User: The target is an archaeal Roadblock/LAMTOR2 domain-containing protein: MLQRLLSEFLNQAGIEQAMMFDDRGRLLSAVAPKGQLPATDRAVSLTSAALDSSQQLGLGDLHEVWIEGDETVMIDIITPYRILMLNGTNGNIARWRHTTDHLRRQLATTPEI

The starting design is a 91-residue minibinder: MKLKLSKEELKKIKEKAEKEVKEDEKELEELAKHLKGKNVTIIFTEEPNEEKIYLVYFSLEKFLEKFFGGNYKLSARYYKDGKLVIHIEPL

The predicted pose of the binder on its target:
């Protein structure tokens, strides 16, 4: 199940949410720590804006976007139809990327349900 | 592969980038809201193509100029594995 796979990201220090979207910006799965609801509205807005802007500007085959400020966000294009989004605070992007690369095949192929 | 672009070719690519940013202003404004004041790294997986690389760079340069007023640093690095990595830093 995709949700169980996404939960593995929560074992990384600093990751507060992990989400998977399709190429239309629809939420496929989301996880957050115990007792927290996933904050999906902002994530959908950002993911949709990034995808739309990349296509409209003809920026080619987008692979990853890292956004670092008060909160860290990483968007990774796992497949053309599966976009991973990780966000949190005080996270280490290199570790987030390493975990993503380790799970990449599973992220691409694990059924939603 | 011939990667040498003339002054004329670079000018045309720059004009294309400006036109595309202008045509998509609404969508780009939404993206700008998310990126303002933040360090951004963008990674593309592209076959090397000098024209495409310049188009990407000029499009981002125009985007930042339009929405962030030149208060940014834009840099690009091409890696051996075929990845183009772009960094945007607020000034």
């Amino acid at each position: 199940m995709l949700q169980r796979l996404l939960s593995e990201f929560l074992n990384q220090a600093g990751i507060e949410q992990a989400m998977m979207f399709d190429d239309r910006g629809r939420l496929l799965s989301a996880v957050a720590p115990k007792g927290q609801l996933p904050a999906t509205d902002r994530a959908v807005s950002l993911t949709s804006a990034a995808l739309d802007s990349s296509q409209q500007l003809g920026l080619g085959d987008l692979h990853e976007v890292w956004i670092e400020g008060d909160e860290t966000v990483m968007i990774d294009i796992i497949t053309p139809y599966r976009i991973l989004m990780l966000n949190g605070t005080n996270g280490n992007i290199a570790r987030w990327r390493h975990t993503t690369d380790h799970l990449r095949r599973q992220l691409a192929t694990t059924p939603e349900i | 592969m011939k990667l040498k672009l003339s002054k004329e070719e670079l000018k045309k690519i720059k004009e294309k980038a400006e036109k595309e940013v202008k045509e998509d202003e609404k969508e780009l404004e939404e993206l700008a809201k998310h990126l303002k004041g933040k360090n951004v790294t963008i990674i593309f997986t592209e076959e090397p193509n000098e024209e495409k690389i310049y188009l990407v760079y000029f499009s981002l340069e125009k985007f930042l100029e339009k929405f962030f007023g030149g208060n940014y640093k834009l840099s690009a690095r091409y890696y051996k594995d075929g990845k183009l990595v772009i960094h945007i830093e607020p000034l």

Where do they meet?

Advisor: The binder's first strand pairs, backbone to backbone, with the target strand running from D61 to E68. Its first helix lies along the target helix spanning S45 to L57, and its second helix reaches target L59 in the connecting loop. All structures and binding outcomes here are computed predictions, not experimental measurements.

User: Each round starts from the best design so far. What does the binder replacement D24N do?

Advisor: Computed binding goes up, and D24N is kept. In the first helix, both aspartate and asparagine rest against target Q56, while elsewhere binder E46 gains contact with target D61. Shedding a negative charge at almost the same size may suit this acidic target, though the local contacts show no clear cause.

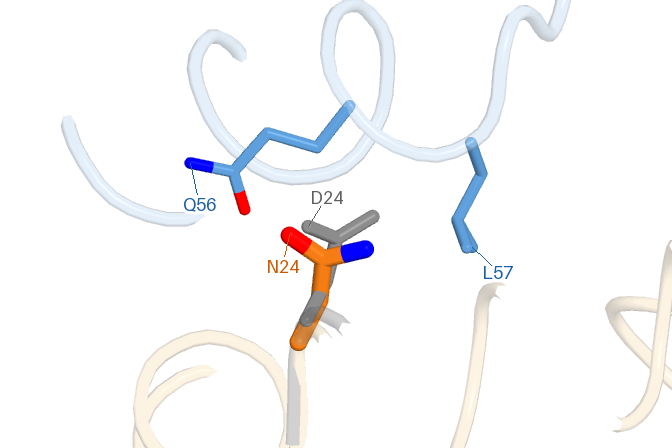
D24N beside target Q56 and L57, with the old side chain in gray, the new one in orange and target residues in blue. The close-ups each come from a single predicted structure, whose polar contacts are dashed; only those that persist from model to model count as bonds in the text.

User: What about H34N+F44Q?

Advisor: Computed binding goes down, so both are dropped. In the binder's first helix, N34 still touches target L46 but loses histidine's hydrogen bond to target S45. On the pairing strand, F44 lies against target L59, D61 and L62, whereas Q44 keeps only L59, adding a hydrogen bond to its backbone. Losing the ring's broad nonpolar surface plausibly hurts, but either replacement could be responsible.

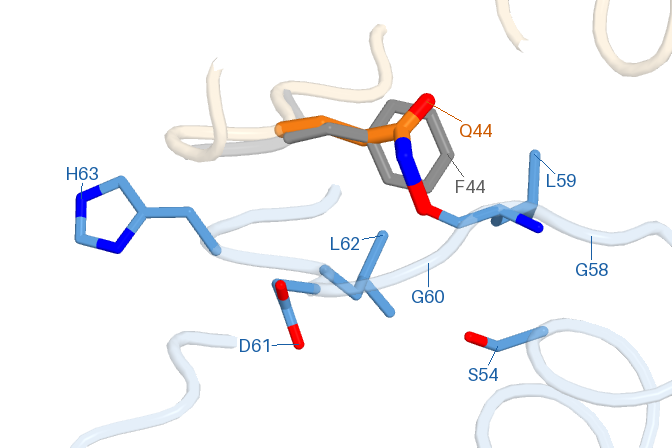
F44Q among target L59, D61 and L62.

User: How does K38Q fare?

Advisor: Computed binding is about the same, and K38 stays. This binder loop residue leans on target I67 as either lysine or glutamine, which suggests the contact does not need a positive charge.

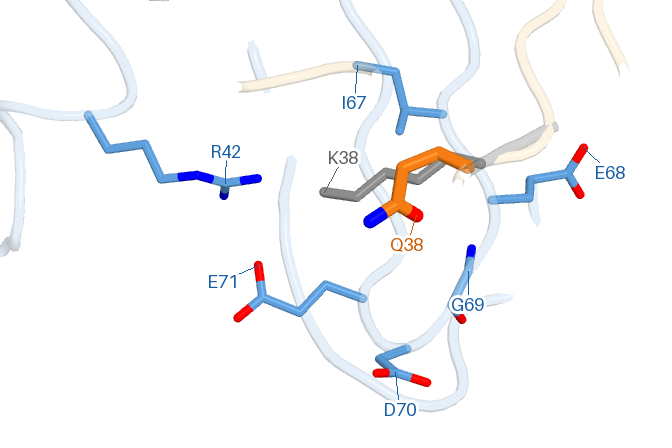
K38Q near target R42, I67 and E68.

User: And I43K?

Advisor: It sends computed binding down and is not kept. On the binder's strand, I43 covers target H63, E64 and W66. Lysine preserves the backbone hydrogen bonds to H63 and E64 but loses that packing, and binder T41 also loses its packing against W66. Strand pairing seems to need support from a branched, nonpolar side chain here.

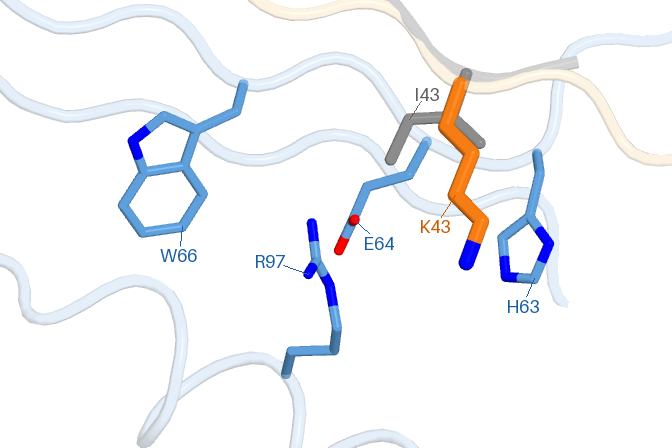
I43K with target H63, E64, W66 and R97.

User: What happens with L28V+H34K+I43K?

Advisor: Computed binding goes down sharply, and none carries forward. The variant cannot be placed reliably on the target, so its contacts are unknown. Beforehand, binder L28 touches target L57, H34 hydrogen-bonds to target S45, and I43 covers the target strand. I43K is unfavorable alone, and disturbing the helix too may compound the loss.

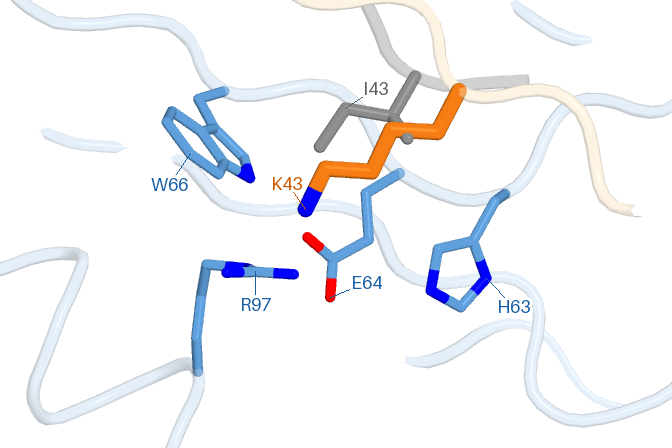
I43K laid onto the earlier design's pose, near target H63, E64 and W66.

User: What does I43G+F44R give?

Advisor: A large drop in computed binding, with no trustworthy bound arrangement, so the pair is discarded. Glycine removes the side chain covering target W66 and makes the strand more flexible, while arginine brings a charge to where phenylalanine meets target L59 and L62. Both could plausibly unsettle the pairing.

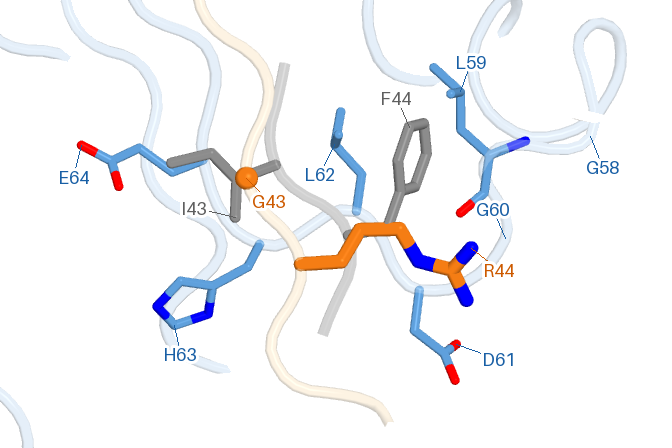
I43G+F44R along target L59, D61, L62, H63 and E64.

User: How about L28A+H34Q?

Advisor: Computed binding goes far down, and the best design so far is unchanged. Unlike leucine, binder A28 makes no consistent contact with target L57 or anything else on the target. Binder Q34 retains the hydrogen bond to target S45 and contact with target L46, though it no longer packs against S45. That points toward the lost bulk at position 28, without isolating it.

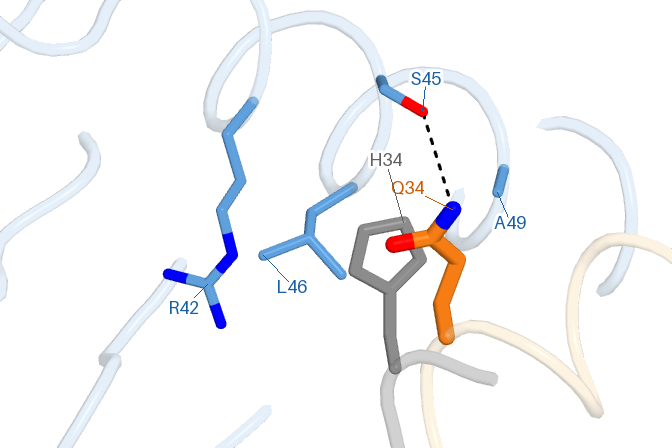
H34Q facing target S45, L46 and A49.

User: And L31Q+T41F+E46R?

Advisor: Computed binding falls steeply, so all three are left behind. Originally, binder L31 sits against target A49, T41 against target W66, and E46 beside the like-charged target D61. The variant's placement is too uncertain to describe. A polar group in the helix contact or a bulky ring beside W66 might outweigh any benefit of reversing the charge.

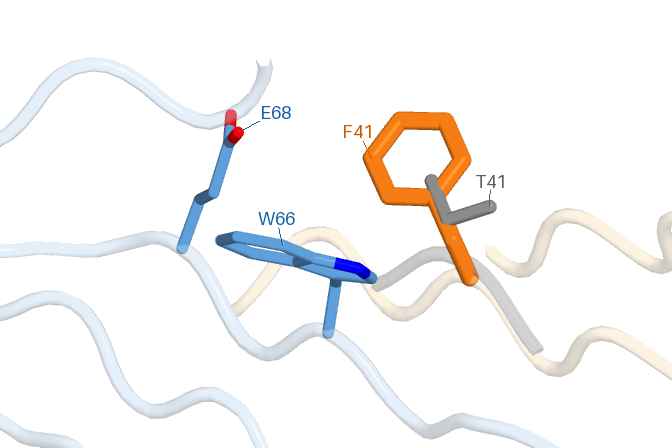
T41F next to target W66 and E68.

User: What comes of E20L+T45N?

Advisor: Computed binding goes up, and both join N24 in the best design so far. In the first helix, L20 touches target L57 as glutamate does, but without a charge. On the strand, N45 keeps the backbone bond to target D61 and contact with target H63, and adds packing against D61. Binder L28 gains target S53, and two like-charge pairings disappear: binder E46 with target D61, and binder K83 with target R97. Reduced repulsion may help, though neither replacement can take the credit alone.

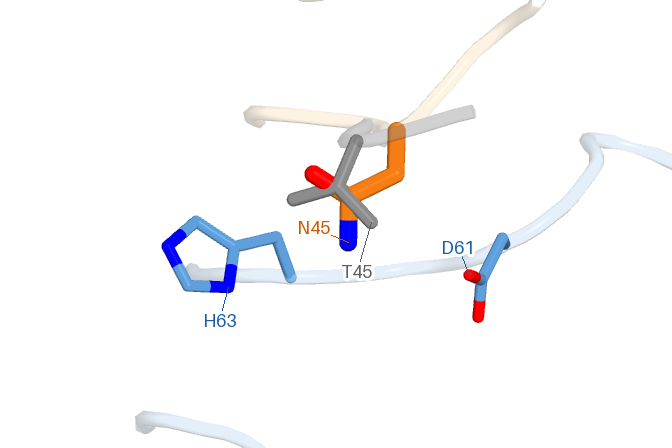
T45N beside target D61 and H63.

User: What is the effect of H34K+N39G?

Advisor: This round takes computed binding down, and neither is kept. Binder K34 touches target L46 but loses the hydrogen bond and packing with target S45. At the start of the binder's strand, G39 still pairs with target E68, while binder E46 again approaches the negative target D61. The lost bond, the repulsion and glycine's flexibility are all possible causes.

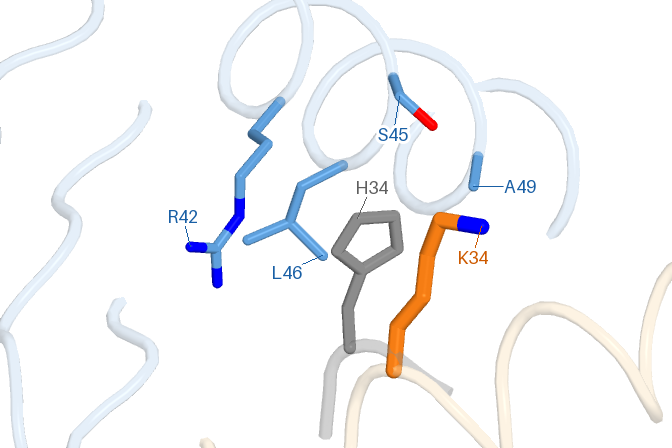
H34K near target R42, S45 and L46.

User: How does L28I+H34Q+V56I compare?

Advisor: Computed binding holds roughly level, so the set is not adopted. Binder I28 keeps target S53 and L57, and I56 in the second helix keeps target L59. Q34 loses the bond to target S45, but binder L31 gains target S53, and binder S59 and F63 both reach target L57. Similar nonpolar side chains appear tolerated, and the gains may offset the loss.

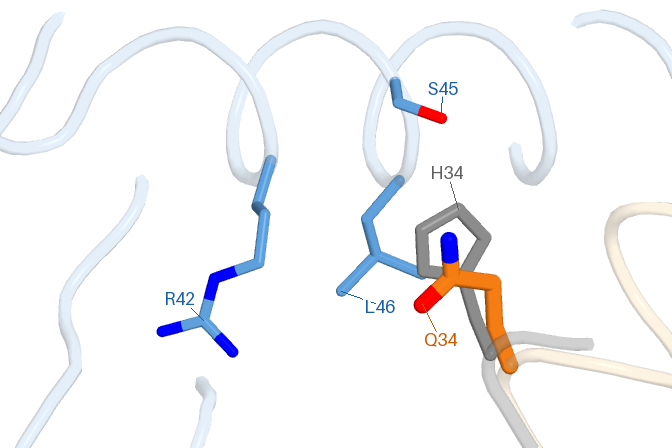
H34Q with target R42, S45 and L46.

User: What about L20Q?

Advisor: There is little change in computed binding, and L20 remains. Glutamine lies against target L57 just as leucine does, so this binder position apparently does not require a fully nonpolar side chain.

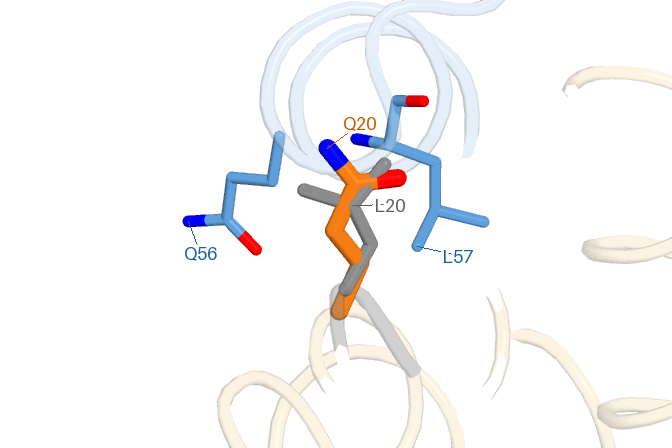
L20Q beside target Q56 and L57.

User: And I43K+N45T?

Advisor: Computed binding goes down, and the pair is set aside. Binder K43 holds its backbone bonds and touches target H63, but no longer covers target E64 and W66. Binder T45 keeps asparagine's contacts and adds a hydrogen bond to the backbone of target D61. Since I43K also lowers computed binding alone, lysine is the likelier cause.

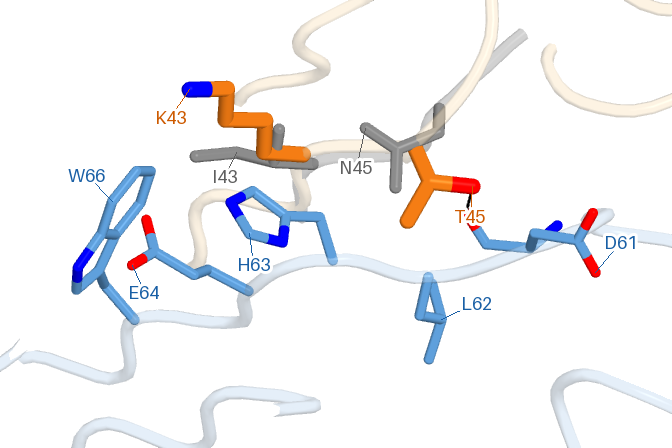
I43K+N45T across from target D61, H63, E64 and W66.

User: What does N45H do?

Advisor: It lowers computed binding, so N45 stays. Histidine forms a hydrogen bond to target H63 but gives up both the backbone bond and the packing with target D61, whose charge is again close to binder E46. The new bond probably cannot repay the loss of pairing at this end of the strand.

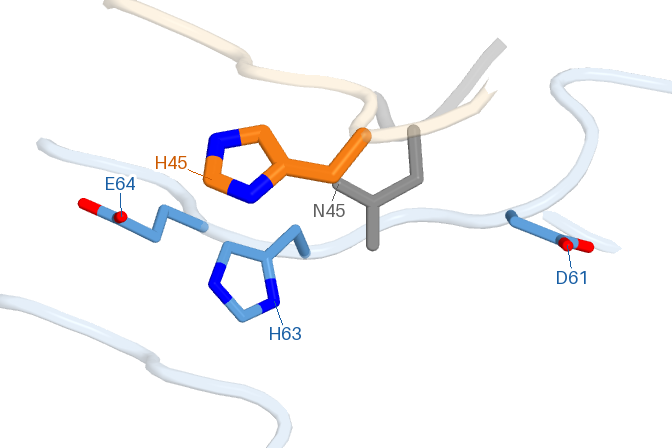
N45H near target D61, H63 and E64.

User: How does F44R fare by itself?

Advisor: Computed binding goes down, and F44 is retained. Arginine still reaches target L59 and L62 and hydrogen-bonds to the L59 backbone, but neither it nor binder N45 now packs against target D61. This leucine-lined spot seems to prefer an uncharged ring to an extra hydrogen bond, consistent with the round containing F44Q.

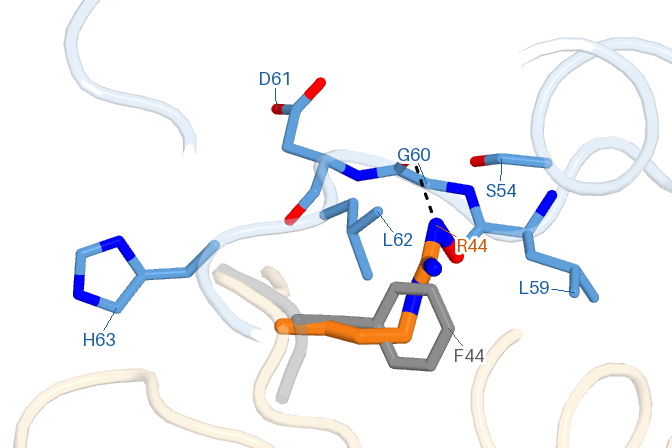
F44R among target L59, G60, D61 and L62.

User: What happens with E27L?

Advisor: Computed binding goes up, and L27 enters the best design so far. Glutamate at this first-helix position touches only target Q56, whereas leucine spreads across target D52, S53 and Q56. Binder K83 also gains target H63, while L28 loses target S53. Leucine probably fits more closely because it brings no negative charge toward D52.

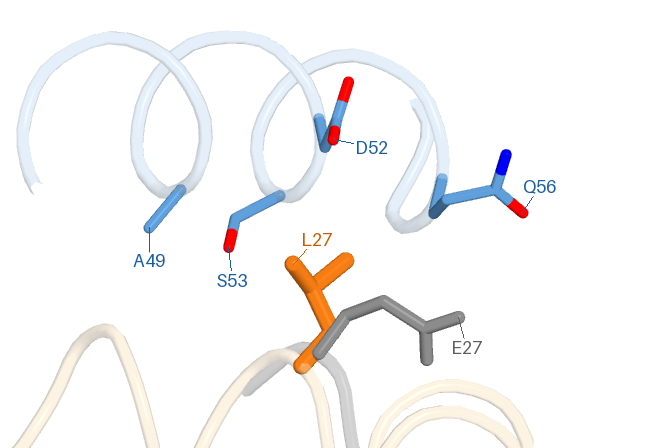
E27L facing target D52, S53 and Q56.

User: And N45T+S59I+L60F?

Advisor: Computed binding rises, and all three are kept. In the binder's second helix, S59 and L60 only graze the target. Their replacements make fuller contact, I59 with target L57 and L59, and F60 with target L59. Binder T45 keeps the strand pairing and trades packing against target D61 for another hydrogen bond to its backbone. Binder I42 picks up contact with target V65, although K83 again nears the positive target R97. Better burial of the target's leucines is a plausible explanation, but the replacements are not separated.

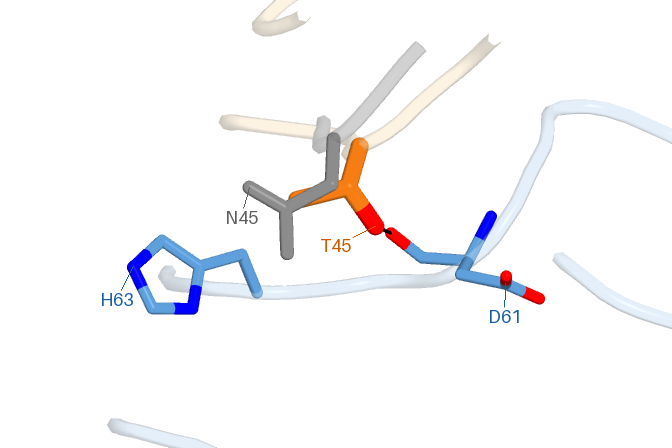
N45T beside target D61 and H63.

User: What does K38H give?

Advisor: Computed binding stays about where it is, and K38 is retained. Histidine rests on target I67 as lysine and glutamine do, suggesting a tolerant position in the binder's loop.

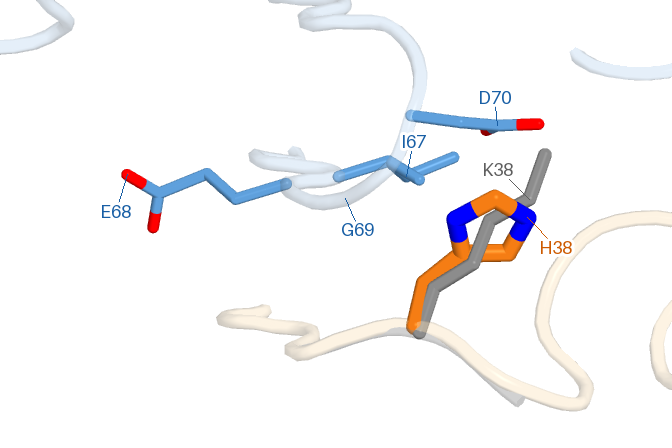
K38H near target I67, E68, G69 and D70.

User: Which design comes out best overall?

Advisor: The one carrying E20L+D24N+E27L+S59I+L60F, with position 45 back at its starting threonine. Its computed binding is far above the start's, and its interface is predicted with confidence.

Its sequence is: MKLKLSKEELKKIKEKAEKLVKENEKLLEELAKHLKGKNVTIIFTEEPNEEKIYLVYFIFEKFLEKFFGGNYKLSARYYKDGKLVIHIEPL

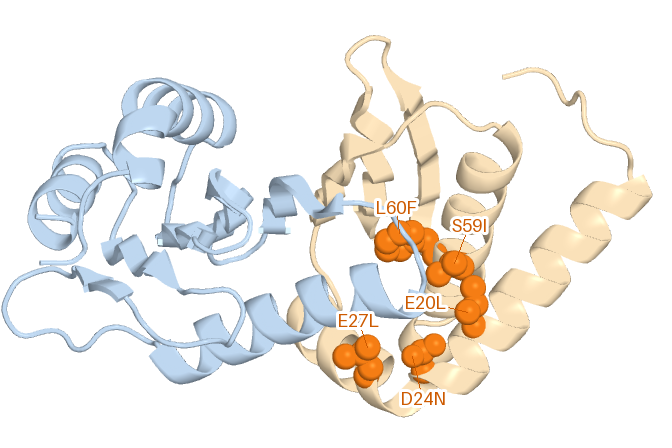
The whole final complex, with the target in pale blue, the binder in pale orange and side chains that differ from the start as orange spheres.

User: What does this target want from a binder?

Advisor: The predictions favor a strand that pairs with target D61 to E68 through binder positions 39, 41, 43 and 45. It does best with branched, nonpolar I43 over target H63, E64 and W66, and aromatic F44 against target L59 and L62. At 45, a small polar residue, threonine or asparagine, preserves the pairing.

They also favor nonpolar cover for target L57 and L59, supplied by leucine or isoleucine at binder 28 and by V56, I59 and F60, though that evidence comes from combined replacements. Along the first helix, the preferred designs replace acids with uncharged residues: leucine or glutamine at 20, asparagine at 24 and leucine at 27. The best design retains L31 against target A49 and A50, and hydrogen bonds from E30 and H34 to target S45, while position 38 accepts several side chains.

The predictions argue against lysine at 43, arginine at 44 and histidine at 45. Less directly, they also discourage shrinking residue 28, making 31 or 44 polar, and putting glycine in the pairing strand.